# Side-chain swaps in a nanobody against a pentatricopeptide repeat protein

The target was the mitochondrial pentatricopeptide repeat-containing protein At2g22410 from Lamiales, possibly a single domain of it.

Target sequence: MDDVYVGNSLLNLYTSTGNMDLCGKVFDEMPLRDVVSWTTMISGFKEFGGFDDSFIALERMRSEGVMPNQVTVVNALASCAGLGDLDMGVWIHEYVKINGWELDVSWALR

Starting nanobody, numbered sequentially along the chain: QVQLVESGGGLVQAGDSLRLSCAASGRTFFFKAMGWFRQAPGKERERVASIKVSDGSTDYADSVKGRFTISRDNAKRTLYLQMNTLKPEDTAVYYCAASSLMGGEYWGQGTQVTVSS

Predicted complex (target, then binder):
């Protein structure tokens, strides 16, 4: 049970120090991944320049039945800006609309 | 946005050596593994060699063991394949490939290696 909590703490440690290789290893070895696990990875990719992996992670997250939250989507949108990927930005915008979240310029800048 | 570009291919004689290079360009991201594949005319693409980024462990096809060496430089931007004692059956298009931490797959355009007897 505490494996998810311990794993998420290690993910936070490695993303905060930019060690995405070790972060990826911990993530792959975790037997269970929750919304915190996925969002931490996406945040790390946004911060340290793994923008393609932010979107791959978002797609995998959904396919594994883990629902993205607003924090997840904000970090994925920031990766869109880094890539200049308009198509993925449009997809994320539609996802926000379907979930009924308010989207405006101030929300996107957070 | 990641582009893999192979170089170093060409026409050589049996017994010669050749060194292939693969440069990753574009936006920075994190690789989990990199490798070389080849495809001869009329055959399916086959794995030649691979290397894991995390620990540097390598794996080779039986047909190239002892003759080919995969390596990666410390900057993590260039992959190499040293091909020694080349044989005509090594003739193929050689492809660089990489996988990202989340499982993205990236392929180069390929470089022709032709080994004449």
């Amino acid at each position: 049970m505490d494996d998810v909590y311990v794993g998420n703490s290690l993910l936070n440690l490695y993303t905060s120090t930019g060690n995405m290789d070790l972060c990826g290893k911990v993530f792959d070895e975790m037997p269970l991944r929750d919304v915190v696990s996925w969002t931490t990875m996406i945040s790390g990719f946004k911060e340290f320049g793994g923008f393609d992996d932010s979107f791959i992670a978002l797609e995998r997250m959904r396919s594994e039945g883990v629902m993205p939250n607003q924090v997840t989507v904000v970090n994925a949108l920031a990766s869109c800006a880094g890539l200049g990927d308009l198509d993925m930005g449009v997809w994320i915008h539609e996802y926000v609309k379907i979930n009924g979240w308010e989207l405006d310029v101030s929300w996107a800048l957070r | 946005q990641v582009q893999l570009v192979e170089s170093g291919g060409g026409l050589v004689q049996a017994g010669d050596s050749l060194r292939l290079s693969c440069a990753a360009s574009g936006r920075t991201f994190f690789f989990k593994a990199m490798g070389w594949f080849r495809q001869a005319p009329g055959k399916e693409r086959e794995r030649v060699a691979s290397i894991k980024v995390s620990d540097g462990s390598t794996d080779y096809a039986d047909s190239v063991k002892g003759r080919f060496t995969i390596s990666r430089d410390n900057a993590k931007r260039t992959l190499y394949l040293q091909m020694n004692t080349l044989k005509p059956e090594d003739t193929a298009v050689y492809y660089c490939a990489a996988s990202s931490l989340m499982g993205g797959e990236y392929w180069g355009q390929g470089t022709q290696v032709t080994v004449s007897s």

All structures and effects of sequence changes were inferred from computer predictions, not measured.

Design 1. The binder's CDR3 residue Leu101, which rested on target Met20 and Phe45 and hydrogen-bonded to Asp53 through its backbone, was changed to His. Our model suggested that this swap severely hindered recognition of the target. No reliable pose emerged. A polar ring was probably a poor substitute for leucine on this hydrophobic patch.

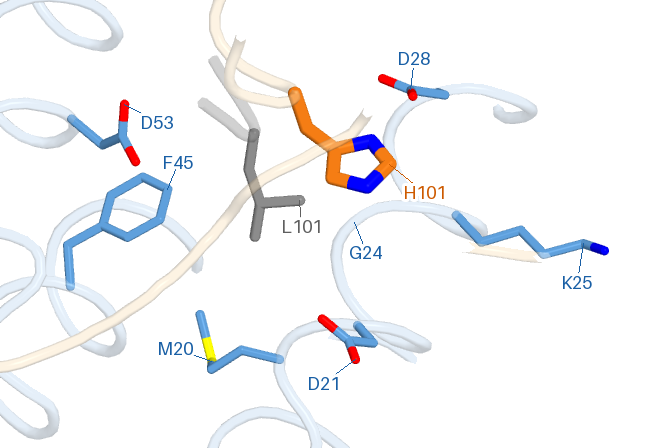
Leu101 to His near target Met20, Phe45 and Asp53, with the old side chain gray, the new one orange and target residues blue. In every panel, a dashed line is a polar contact in that particular model; the text counts only contacts that most of the models share.

Design 2. Phe30 to Gly in CDR1 was paired with Leu101 to Phe. Both original side chains touched target Met20 and Phe45, and Phe30 also reached Phe48. This variant's predicted binding was weaker than that of the template, still the starting nanobody. Gly30 made no lasting contact, Phe101 lay against target Gly24 and Met41, and the binder's Phe29 moved onto Met20 and Phe45. That replacement packing may have been inadequate, though neither swap could be blamed individually.

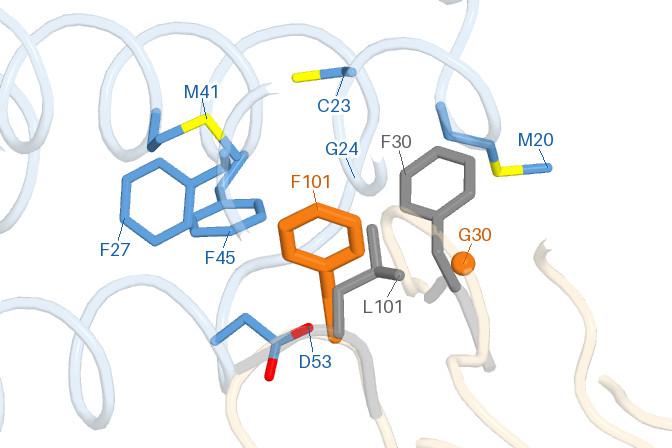
Leu101 to Phe and Phe30 to Gly, with target Met20, Gly24, Met41 and Phe45.

Design 3. Thr28 to Arg in CDR1 came with Ser100 to Asn in CDR3. Thr28 had only grazed target Gly49 and Gly50, while Ser100 hydrogen-bonded to target Asp53. Predicted binding deteriorated. Arg28 settled against Gly49 and Asn100 kept the bond to Asp53, but the backbones of binder Leu101 and Met102 lost theirs. New polar contacts from CDR1 to target Asp52 and Asp53 apparently did not compensate.

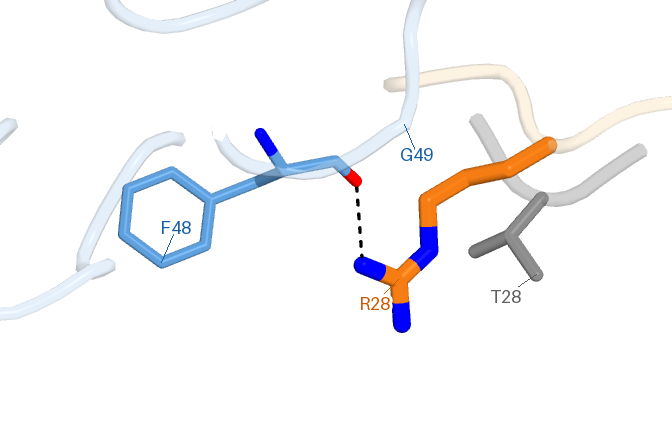
Thr28 to Arg beside target Phe48 and Gly49.

Design 4. Phe31 to Leu altered a CDR1 residue that brushed target Asp21, and Ser100 to Asn again altered the hydrogen-bond partner of target Asp53. The model suggested that the pair greatly impaired recognition. It could not place the binder with confidence, so no contacts explained the result. Phe31 might have supported the loop's shape, but its swap was not tested alone.

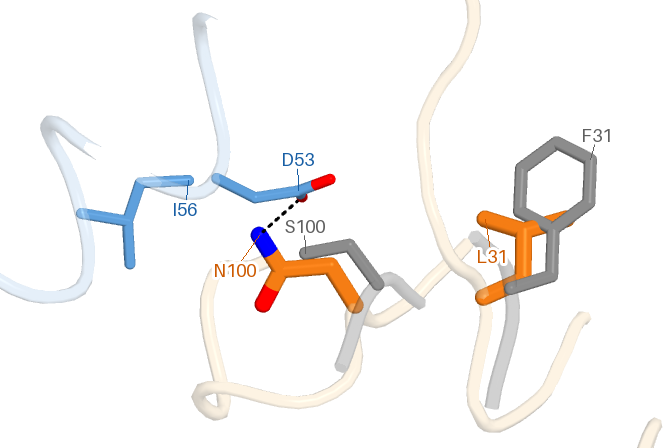
Ser100 to Asn and Phe31 to Leu, with target Asp53 and Ile56.

Design 5. Arg27 to Tyr in CDR1 was combined with Gly104 to Ala in CDR3. Arg27 had lain against target Phe51 and Gly82, hydrogen-bonding to the latter's backbone, while Gly104 skimmed target Ile56. Computed binding fell below the template's. Tyr27 sat on target Phe48 and Gly49 instead, Ala104 made only glancing contacts, and binder Met102 lost its backbone bond to target Arg60. The lost hydrogen bonds may have outweighed the new packing.

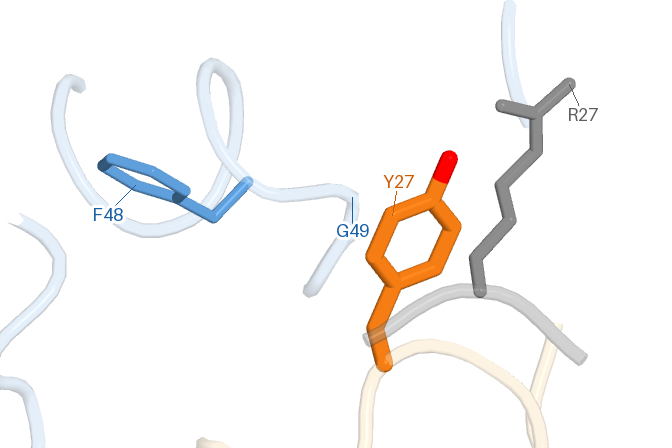
Arg27 to Tyr near target Phe48 and Gly49, with the old binder laid onto the new pose.

Design 6. Ser100 to Glu and Leu101 to Tyr changed neighbors that both hydrogen-bonded to target Asp53, with Leu101 also covering Met20 and Phe45. Predicted binding deteriorated sharply, and no dependable pose was found. Glutamate would bring a negative charge close to Asp53, and tyrosine a bulky, polar-tipped ring to leucine's site. Either could have been responsible.

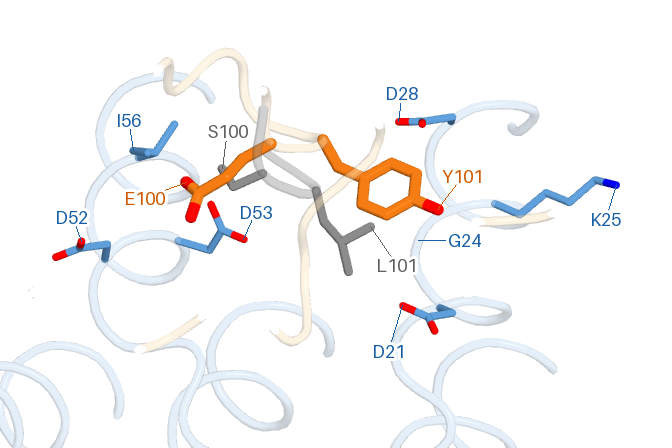
Leu101 to Tyr and Ser100 to Glu, laid onto the earlier design's pose near target Asp21, Asp28 and Asp53.

Design 7. Arg27 to Tyr, at the contact with target Phe51 and Gly82, was now joined by Val53 to Lys in the binder's CDR2, where valine had no consistent contact. Our model suggested that these swaps hindered recognition. Lys53 formed a salt bridge with target Asp21, while Tyr27 packed only against Gly49. Both designs with Tyr27 fared worse, hinting that arginine suited this position, although each carried another swap.

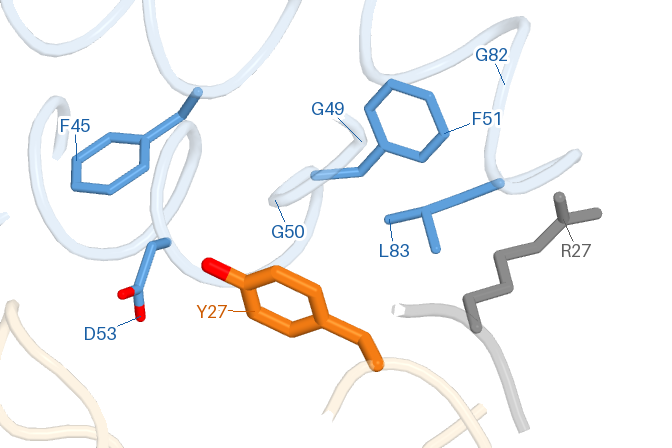
Arg27 to Tyr among target Gly49, Phe51, Gly82 and Leu83.

Design 8. Leu101 to Arg, on its own, replaced the side chain lying on target Met20 and Phe45. This variant's predicted binding was far weaker than the template's, and its pose was unresolved. Target Asp21 and Asp28 were nearby, but any attraction to them probably could not repay the cost of putting a charge on a hydrophobic surface.

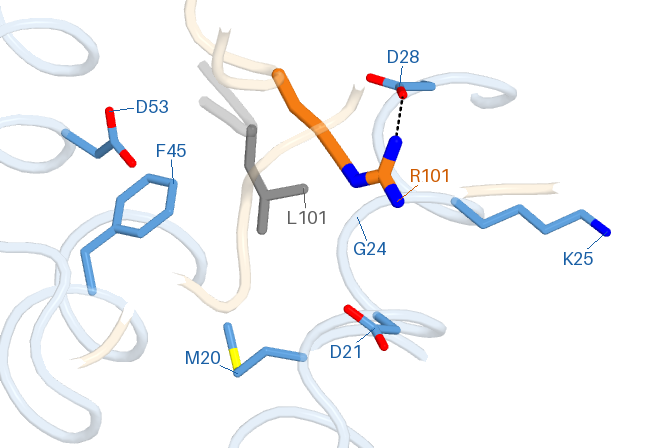
Leu101 to Arg near target Met20, Asp21, Asp28 and Phe45.

Design 9. Phe29 to Ile and Phe30 to Trp were made together in CDR1. Phe29 had just reached target Gly49, whereas Phe30 rested on Met20, Phe45 and Phe48. Predicted binding improved, and this design became the template. Trp30 kept those partners, added Gly50 and hydrogen-bonded to target Asp53 through its backbone, while Ile29 made only light contact. Binder Arg27 traded its bond to Gly82 for a salt bridge with target Asp52, and binder Ser100 and Leu101 lost their bonds to Asp53. The larger indole ring plausibly covered the hydrophobic patch better, but the credit belonged to the pair.

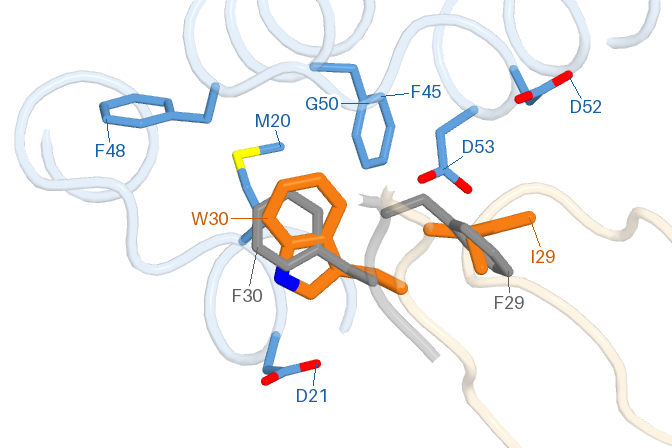
Phe30 to Trp and Phe29 to Ile, with target Met20, Phe45, Phe48, Gly50 and Asp53.

Design 10. Gly103 to Phe placed a ring at a CDR3 position that had only skimmed target Ile56. The model suggested that this swap strongly hindered recognition. No trustworthy pose resulted. The ring may have crowded the target helix bearing Ile56, or the loop may have needed glycine's backbone freedom.

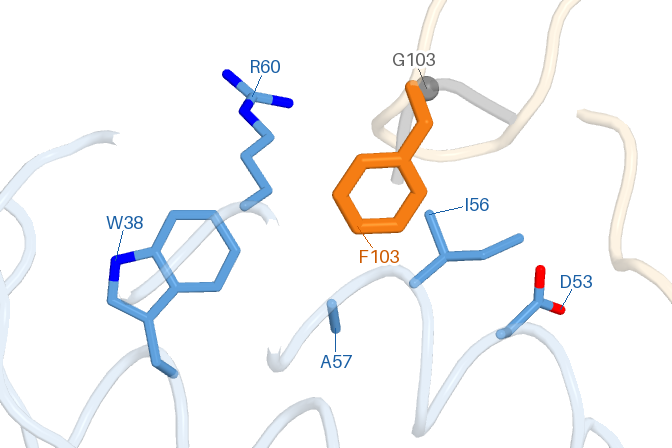
Gly103 to Phe near target Trp38, Ile56 and Arg60.

Design 11. Gly103 to Thr put a smaller side chain at the same spot beside target Ile56. Here predicted binding was far weaker than the template's, again without a credible pose. Since such different residues both fared badly, the position probably required either a backbone shape that glycine adopts easily or no side chain at all.

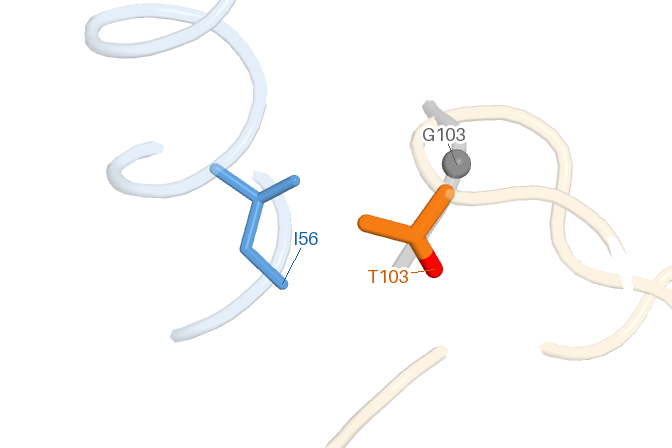
Gly103 to Thr beside target Ile56.

Design 12. Thr28 to Phe changed a CDR1 residue that, in the current template, leaned on target Gly49. Predicted binding remained comparable, and the template was kept. Phe28 only brushed the target's Gly49, Gly50, Asp52 and Asp53, while binder Trp30 exchanged Phe48 and Gly50 for Asp21 and Asp53. The new ring seemed to find no hydrophobic pocket at this edge of the site.

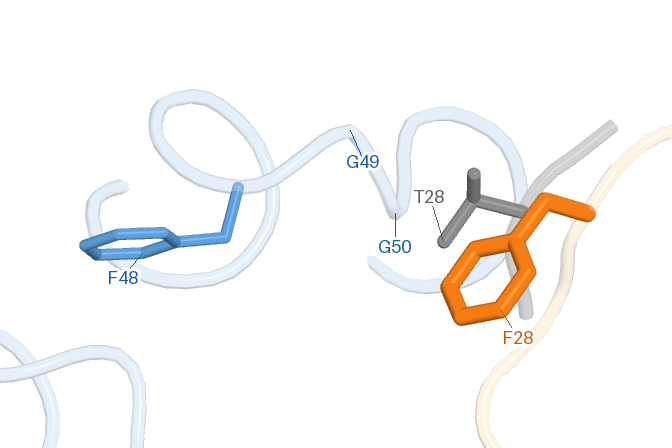
Thr28 to Phe beside target Phe48, Gly49 and Gly50.

Design 13. Phe31 to Tyr in CDR1 accompanied Tyr106 to Gly in CDR3. Phe31 had grazed target Asp21, and Tyr106 had grazed Asp52 and Ile56. Our model suggested that recognition suffered greatly. Tyr31 stayed marginal and Gly106 held no contact, while binder Arg27 gained a salt bridge with target Asp85. These changes did not explain so large a drop. Removing Tyr106 may have taken away support within the nanobody.

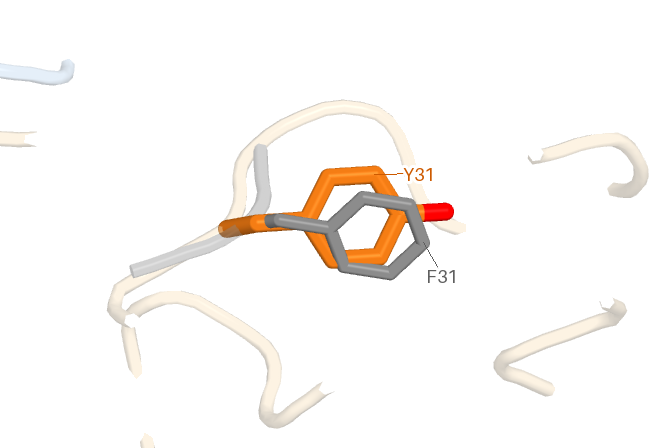
Phe31 to Tyr, with no target residue close enough to be drawn.

Design 14. Arg27 to Lys was paired with Leu101 to Glu. Arg27 formed a salt bridge with target Asp52 and touched Leu83, while Leu101 covered target Met20, Gly24 and Phe45. The variant was predicted to bind much more weakly than the template. Lys27 preserved arginine's contacts, but Glu101 kept only Phe45 as a packing partner and sat near target Asp21 and Asp28. Charge repulsion and lost hydrophobic contact made Glu101 the likelier cause.

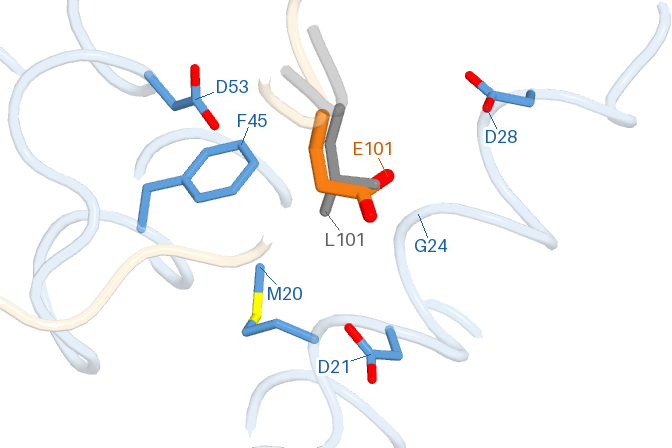
Leu101 to Glu among target Met20, Asp21, Asp28 and Phe45.

Design 15. Thr28 to His came with Met102 to Trp in CDR3. Thr28 touched target Gly49, and Met102 nestled among target Phe27, Met41, Phe45, Ile56 and Ala57. Predicted binding deteriorated substantially. His28 made only faint contact. Trp102 reached target Trp38 and hydrogen-bonded to Asp53 and Arg60, but binder Trp30 left Phe48 and Leu101 left Met20. The rigid indole may have displaced its neighbors where flexible methionine had fitted, though a contribution from His28 could not be excluded.

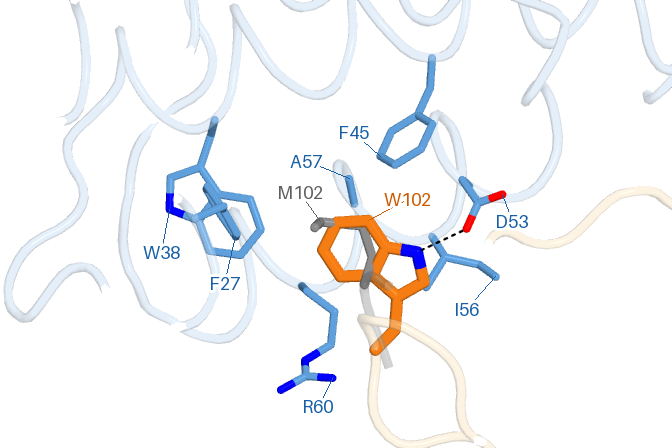
Met102 to Trp among target Phe27, Trp38, Phe45, Ile56 and Arg60.

Design 16. Ile29 to Lys introduced a positive charge at a CDR1 position lightly touching target Asp52 and Asp53. The model suggested that this swap hindered recognition. Lys29 lay against target Gly49 without pairing with either aspartate. Binder Arg27 lost its salt bridge to Asp52 and Trp30 its backbone bond to Asp53, although other hydrogen bonds returned. The lysine apparently rearranged the loop's contacts without putting its own charge to use.

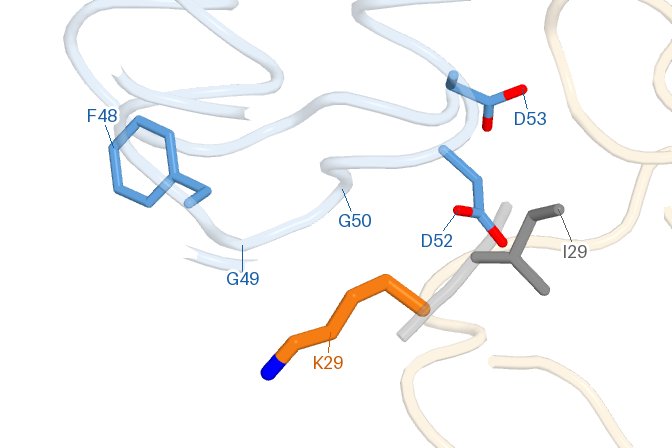
Ile29 to Lys near target Gly49, Asp52 and Asp53.

Design 17. Gly104 to Tyr added a large side chain where CDR3 passed lightly over target Ile56. This variant's computed binding was far below the template's, and the binder could not be placed reliably. Together with the milder drop in design 5, which included Ala104, this suggested limited room or a need for glycine's flexibility.

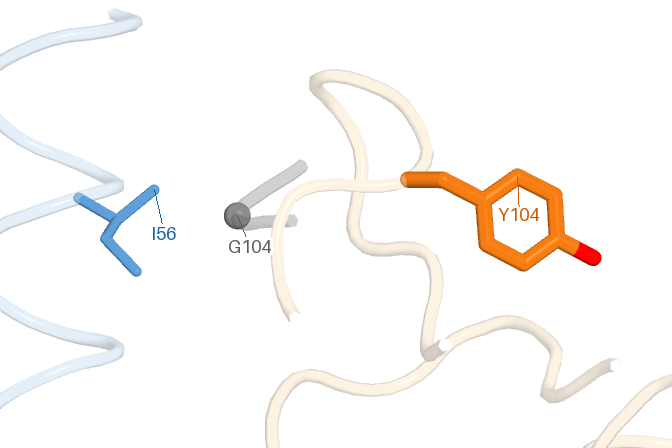
Gly104 to Tyr beside target Ile56, with the variant laid onto the earlier design's pose.

Design 18. Val53 to Ala shortened a binder CDR2 residue that grazed target Asp21. Predicted binding improved, and the swap was carried forward. Ala53 had no persistent contact itself, but binder Ser100 and the backbones of Leu101 and Met102 regained hydrogen bonds to target Asp53, while Trp30 gave up its own. Trimming this peripheral side chain may have let CDR3 seat more favorably, an indirect effect that the contacts could not establish.

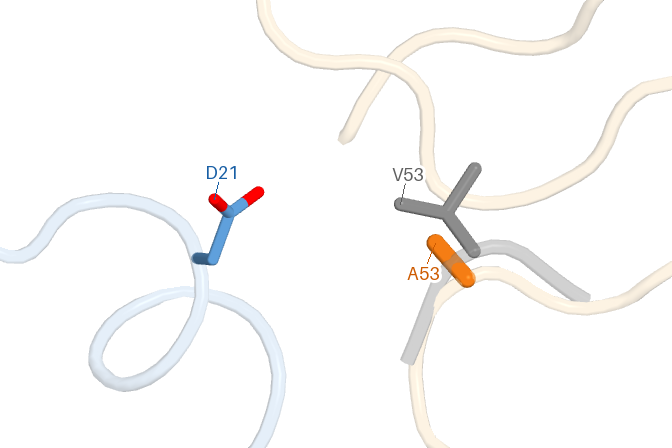
Binder Val53 to Ala near target Asp21.

Design 18 was the best overall, carrying Phe29 to Ile, Phe30 to Trp and Val53 to Ala. It was predicted to bind far better than the starting nanobody, with a confidently modelled interface.

Final sequence: QVQLVESGGGLVQAGDSLRLSCAASGRTIWFKAMGWFRQAPGKERERVASIKASDGSTDYADSVKGRFTISRDNAKRTLYLQMNTLKPEDTAVYYCAASSLMGGEYWGQGTQVTVSS

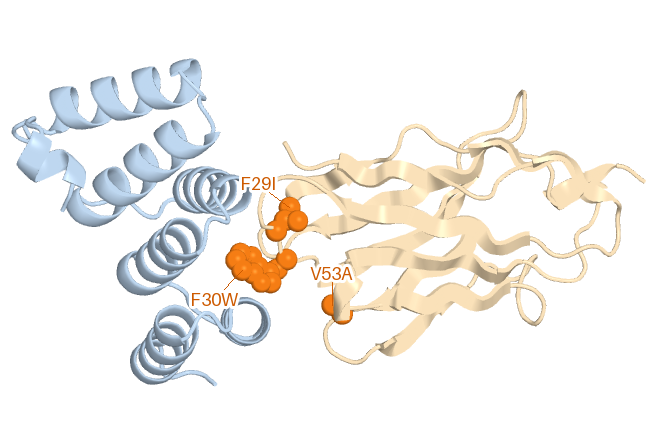
The final complex, with the target pale blue, the binder pale orange and side chains that differ from the start as orange spheres.

For this target, the predictions favored a hydrophobic core with polar contacts around it. At binder position 30, a large aromatic covered target Met20, Phe45 and Phe48, with Trp alongside Ile29 faring best. Leu101 shared Met20 and Phe45, and flexible Met102 fitted among target Phe27, Phe45, Ile56 and Ala57. Binder Ser100 and the adjoining backbone hydrogen-bonded to target Asp53, and the Met102 backbone also reached target Arg60. Positive side chains at binder positions 27 and 32 paired with target Asp52 and Asp28, respectively, although Lys32 was never varied.

The predictions also favored glycine at binder positions 103 and 104 and a small residue at binder position 53, while position 28 tolerated Phe without gain. They argued against polar or charged residues at 101 and lysine at 29. Less certainly, because other swaps came with them, they disfavored a bulky ring at 102, replacing Ser100 or Phe31, and removing the aromatic side chain at 30 or 106.